Editing a nanobody against a TfoX N-terminal domain-containing protein

The target, from Candidatus Komeilibacteria, has this sequence: MYDEGVDSFIRDEDLPHPTDDTSMLQPDRFKEEVADRLQCIAGIYCVRTFRHWGLYDRGHFIGIIAEGKLYLRTNAITRQRYVDLGMVPYHESDRTLRRFYQVPTHVVRDTRVLVEWTRDASAVRNTISQGPFV

The starting nanobody has this one: QVQLQESGGGLVQAGGSLRLSCAASGNIFSISAMGWYRQAPGKEREFVAGINRYFTDYADSVKGRFTISRDNAKNTVYLQMNSLKPEDTAVYYCAAQARFTDIAYWGQGTQVTVSS

Modelled complex:
């Protein structure tokens, strides 16, 4: 059954209903695809921030999922392949967030390569601990 | 169960400022982020700002004018709203993001009215 308006209606009703004590926020299809491709990495999980997601490995913040894009933590060594492909940081000036670079679409869509780059991001040291907002 | 209590809404002239507060109580360790949404009459509700341990996020319409911040000791987030415009008129809702789920908790809302 084809419904040309289904995506439009779903988007119109994706927002939460703010008068309830609780509600379920709209699932993010891109986040689900990334999470599915990374499910073989023990210790990987996502923590939602409304319309964005933090990606974690065993409590360490290693990535950001935002607006259909994935960003992964880098150091000077791992960053080069992102820069060579014209990728940009999540934030140009923030001391921490400028180290997170967009993963190219062809890498996101290739599970083997995505897992490799994600494991590399986990190997970059991150001293931020878990807390009430993690 | 998490409870959210908003305060600080009111009437303000265009160009003015207002600071909203949202205090969280109950099982606060079950939440991973706090933020604000708003809904104007006849419009869809929209995300305004969010904050977690690592970053803040803002809707394009409020970037540079609104600042979200937190006081972890009081389990409270604030929305400093500067350079207010009549189009910022809305009911503002505090929201708390439940950890590891798509579930969010909501306050009852506070009215902000910006007169020209």

The site centres on target residues V47 to Y56, two strands joined by a loop at F50 and R51. The nanobody's CDR2 lies against target R51, H52, Y56 and F61, while CDR3 reaches R48 and runs alongside T22 to L25. Numbering is sequential along each chain, not by an antibody scheme. All structures and binding effects here are predictions and may be mistaken.

Each variant is compared with the parent sequence, the best design up to that point. Edits always refer to nanobody residues.

Problem: What does I31→F/R53→L/I103→T do to the starting design?

Solution: Predicted binding is stronger, and this becomes the parent sequence. Position 31 in CDR1 makes no lasting contact either way. In CDR2, L53 gives up the contact of R53 with target F133. In CDR3, I103 rested on target T22 and M24, whereas the smaller T103 only grazes T22 to M24. The nanobody shifts, bringing its A33 against target F50 and its W106 against target D21. The gain may come from this better seating, though no single edit can be credited.

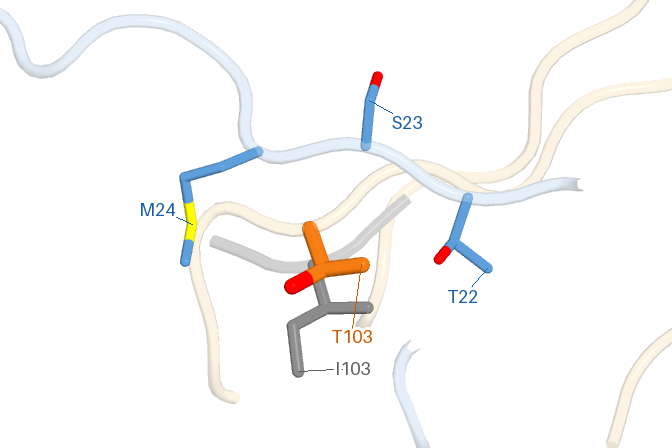
I103→T beside target T22, S23 and M24, with the old side chain gray, the new one orange and target residues blue. Throughout, dashed lines are the polar contacts of just the one model drawn; the text counts only contacts that most of the models share.

Problem: How does M34→L/Y54→P fare?

Solution: It scores far below the parent sequence, with no reliable binding pose. M34 in CDR1 only brushed target F50, but Y54 in CDR2 lay against target Y56 and F61. Proline removes that aromatic ring and constrains the backbone, making it the likelier cause.

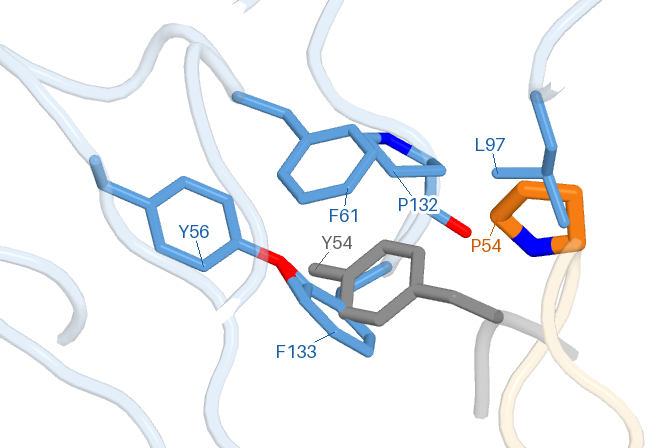
Y54→P with target Y56, F61 and L97.

Problem: What happens with Y54→P/D102→G?

Solution: The modelled interaction gets much weaker, and the placement becomes uncertain. Besides losing Y54, the nanobody loses the CDR3 salt bridge from D102 to target R48. Glycine could keep the backbone hydrogen bond to target L25, but it has no charge and may loosen the loop.

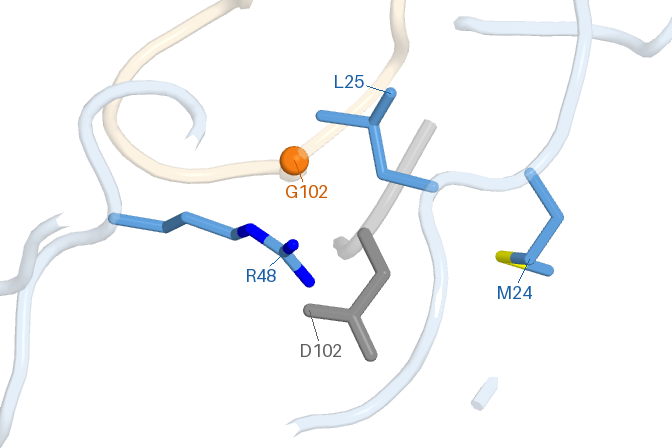
D102→G with target M24, L25 and R48.

Problem: What is the effect of A33→F/T103→Y/Y105→D?

Solution: It is predicted to be strongly deleterious, leaving no dependable pose. A33 in CDR1 fits against target T49 and F50, where phenylalanine may be too large. Tyrosine adds bulk at the lightly engaged position 103, and aspartate replaces the Y105 ring that rested on target T22. Any of these could be responsible.

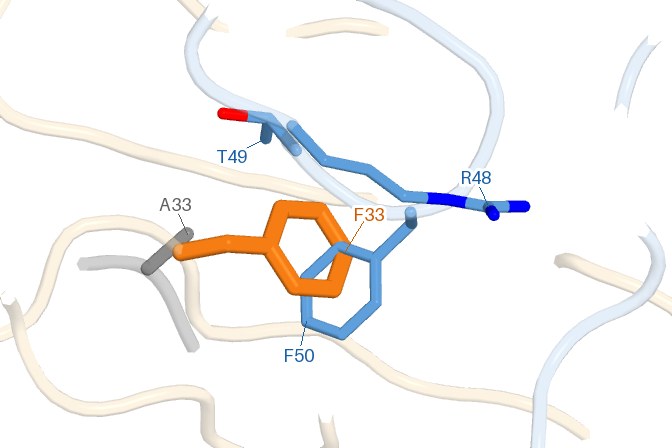
A33→F with target R48, T49 and F50.

Problem: Where does D57→Q/T103→E rank?

Solution: It scores far below the parent sequence, and the nanobody finds no clear position. D57 in CDR2 formed a salt bridge with target R51 and a hydrogen bond with H52, though it also sat near the like-charged E67. Glutamine removes that charge, while E103 adds one beside target T22 to M24. Their effects cannot be separated.

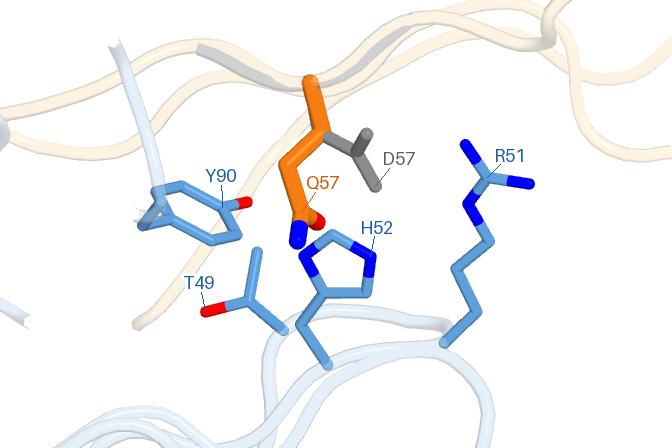
D57→Q with target T49, R51 and H52.

Problem: What follows from G35→V/Y54→N/D102→G?

Solution: Predicted binding is much weaker, without a trustworthy pose. Valine adds a branched side chain where G35 in CDR1 just reached target F50. Asparagine cannot match the broad contact of Y54 with target Y56 and F61, and the salt bridge to target R48 is again removed.

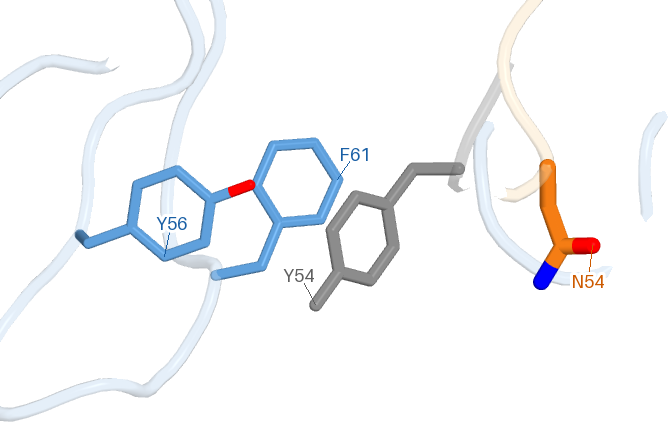
Y54→N with target Y56 and F61.

Problem: How does D57→F/A104→R compare?

Solution: The pair is predicted to be highly deleterious, and the binding mode is unresolved. Phenylalanine cannot make the polar contacts of D57. In CDR3, A104 touched target L25 and made a backbone hydrogen bond to S23. A long, positive arginine probably suits this spot poorly, with target L25, F50 and R48 nearby.

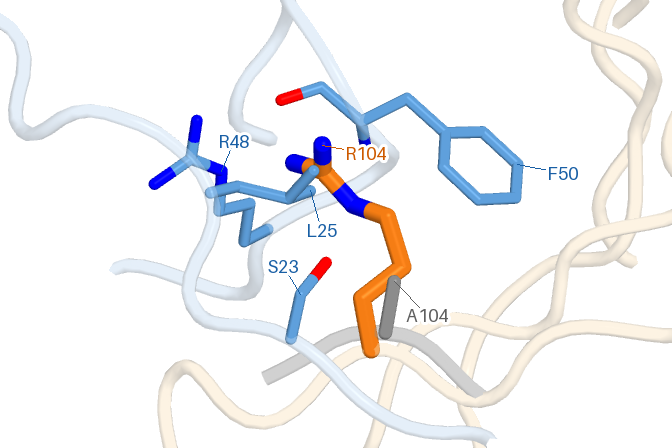
A104→R with target S23, L25, R48 and F50.

Problem: What does D102→T/T103→S do?

Solution: The modelled interaction gets far weaker, with no well-defined pose. Serine trims only a methyl group from a residue that hardly met the target. Threonine at 102 cannot form a salt bridge with target R48, so that loss is the more plausible explanation.

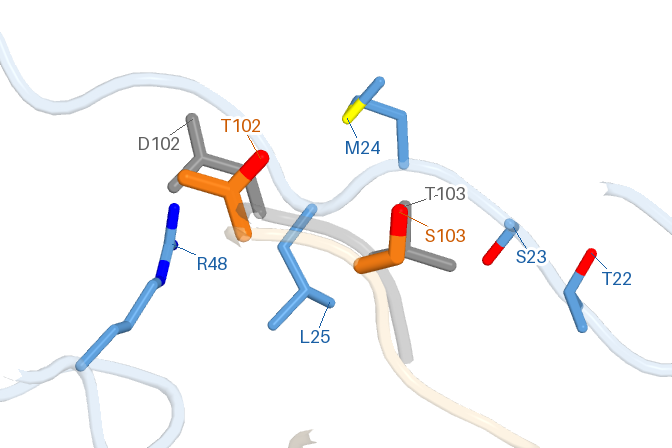
D102→T/T103→S with target T22 to L25 and R48.

Problem: What comes of G35→A/T101→V?

Solution: The variant scores far below the parent sequence. A35 makes fuller contact with target F50 than glycine did, and position 101 in CDR3 has no steady contact before or after. These contacts do not explain the drop.

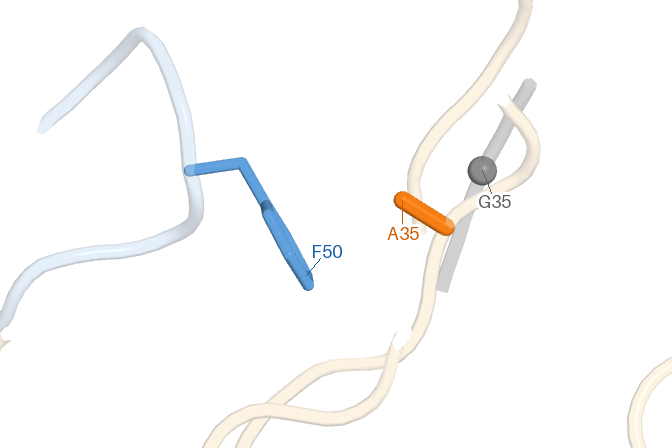
G35→A with target F50.

Problem: How does T56→S/A104→L fare?

Solution: The modelled interaction gets stronger, and both edits enter the parent sequence. In CDR2, S56 lightly touches target Y90, where T56 had no regular partner. L104 extends alanine's contact with target L25 to M24 and F50, although the backbone bond to S23 drops out. The pose shifts, and nanobody F55 now meets target T49. Leucine plausibly fills a hydrophobic space, but the serine may also contribute.

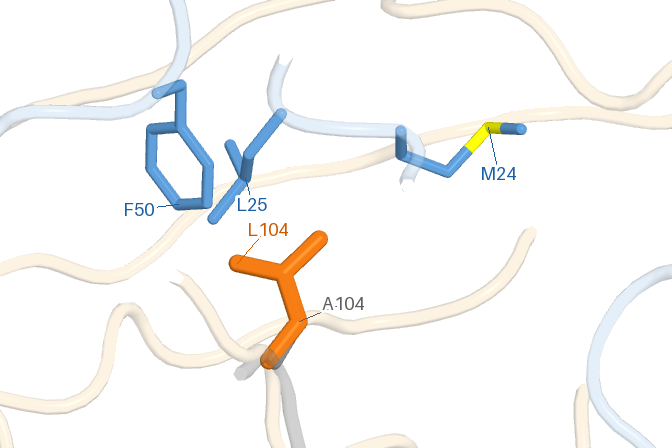
A104→L with target M24, L25 and F50.

Problem: What happens with S32→R/F55→D/Y105→P?

Solution: Predicted binding is far weaker, and no convincing pose emerges. F55 in CDR2 was nestled among target T49, H52, W53, G54, F61, I64 and L97, a largely hydrophobic pocket where aspartate should be costly to bury. Arginine may also disrupt the hydrogen bond from S32 in CDR1 to the backbone of target R48. Y105 had no steady contact in this parent, but proline could distort the neighbouring backbone.

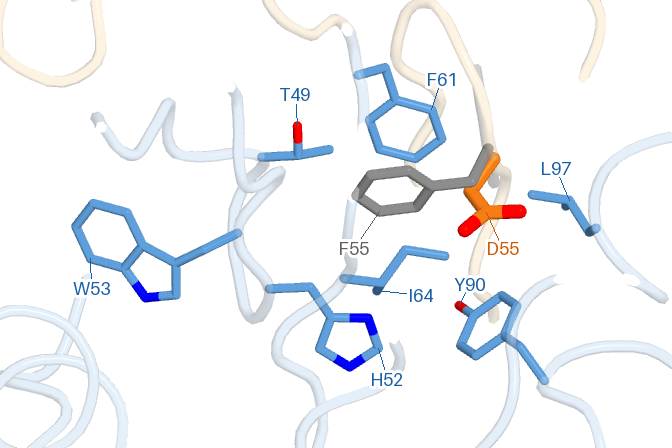
F55→D with target H52, W53, F61, I64 and L97.

Problem: What is the effect of D57→L/L104→K?

Solution: It is predicted to be strongly deleterious. The pose moves, and L57 still touches target H52 but lacks the salt bridge and hydrogen bond. K104 keeps target F50 and loses M24 and L25. As with arginine earlier, a positive charge seems ill suited to position 104.

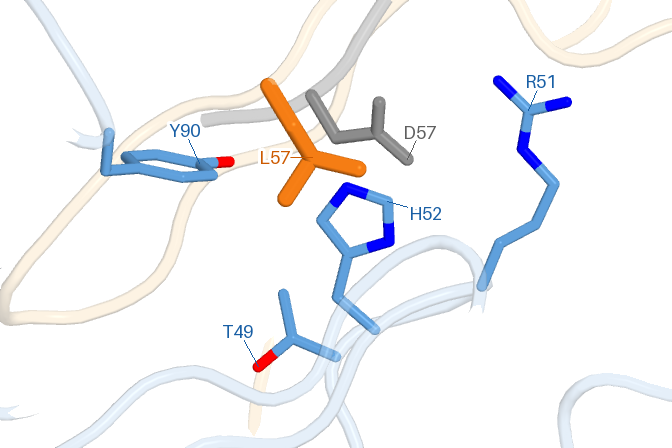
D57→L with target T49, R51 and H52.

Problem: Where does F31→I/M34→L rank?

Solution: It scores above the parent sequence and replaces it. F31 and M34 had both come to rest against target F133. Now the restored I31 only skims target P132 and F133, and L34 skims F50, so the contacts offer no clear reason for the gain. Since L34 is tolerated here, Y54→P looks still more like the cause of their earlier joint loss.

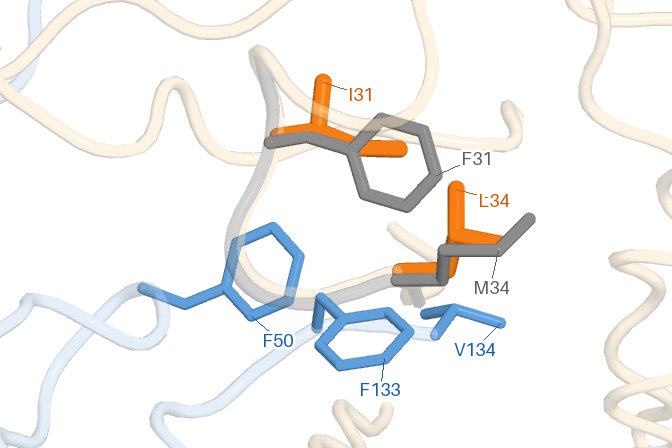
F31→I/M34→L with target F50, F133 and V134.

Problem: What does D57→I/F100→Y do?

Solution: It is predicted to be neutral, so the parent sequence stays. I57 trades the salt bridge to target R51 and the hydrogen bond to H52 for nonpolar contact with T49 and H52. Position 100 in CDR3 has no lasting contact either way. Nanobody F55 loses target W53, and nanobody A95 loses target F50. The new packing, and the removal of a negative charge near target E67, may offset these losses.

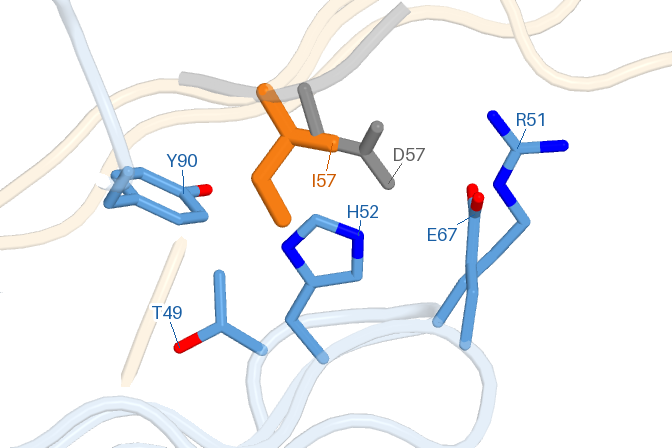
D57→I with target T49, R51, H52 and E67.

Problem: How does D57→I/A98→S compare?

Solution: Predicted binding is about the same, and the parent sequence is kept. Position 98 in CDR3 holds no steady contact as alanine or serine, and I57 comes with the same gains and losses as before. The salt bridge at 57 thus appears dispensable. The earlier drops with glutamine, phenylalanine and leucine may reflect their shapes or their accompanying edits.

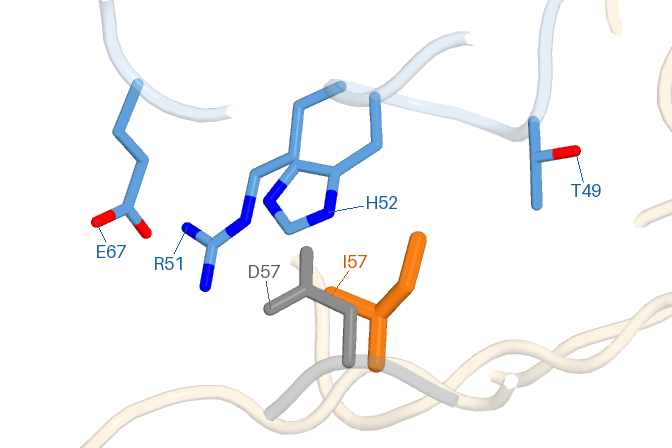
D57→I with target T49, R51, H52 and E67.

Problem: What follows from Y58→D/L104→Y?

Solution: The modelled interaction gets much weaker, and the pose cannot be assigned with confidence. Y58 in CDR2 bonded to target R51 through its backbone, which aspartate could in principle also do. In this parent, L104 fits against target L25 and F50 and has regained the backbone bond to S23. Tyrosine may be too bulky there, though either edit could be at fault.

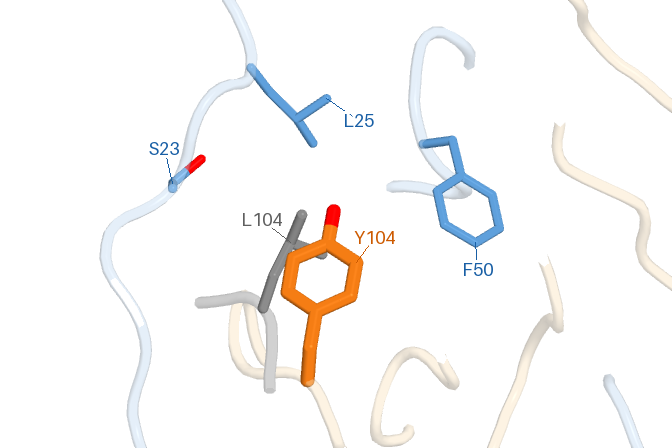
L104→Y with target S23, L25 and F50.

The best design overall carries M34→L/R53→L/T56→S/I103→T/A104→L and scores far above the start, with a confidently predicted interface. Its sequence is: QVQLQESGGGLVQAGGSLRLSCAASGNIFSISALGWYRQAPGKEREFVAGINLYFSDYADSVKGRFTISRDNAKNTVYLQMNSLKPEDTAVYYCAAQARFTDTLYWGQGTQVTVSS

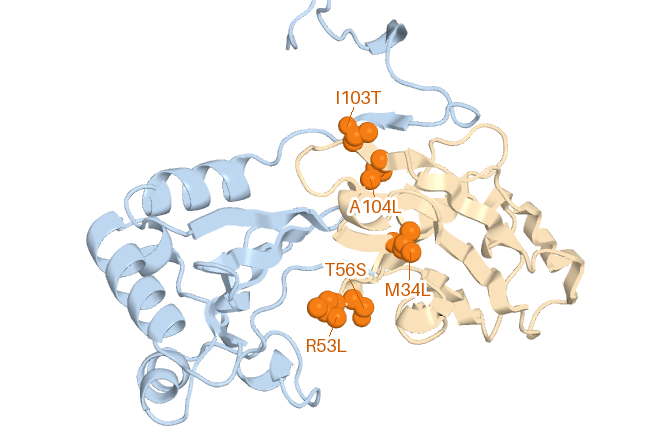
The final complex, with the target pale blue, the nanobody pale orange and side chains that differ from the start as orange spheres.

The predictions favor a binder that surrounds target F50, here with A33, Y37, F47, A95, Q97 and L104. They favor aromatic rings in CDR2, with Y54 against target Y56 and F61, and F55 in the pocket lined by W53, F61, I64 and L97. In CDR3 they favor aspartate at 102 for target R48 and a medium-sized aliphatic side chain at 104 for target L25 and F50. Backbone hydrogen bonds from nanobody positions 102, 104 and 106 to target L25, S23 and D21 complete that edge. Position 57 accepts either aspartate, paired with target R51, or isoleucine, resting on target T49 and H52.

Since every variant combined edits, the cautions are inferences. The predictions argue against removing the rings at 54 and 55 or the charge at 102, enlarging A33 or G35, and placing a positive or bulky aromatic side chain at 104.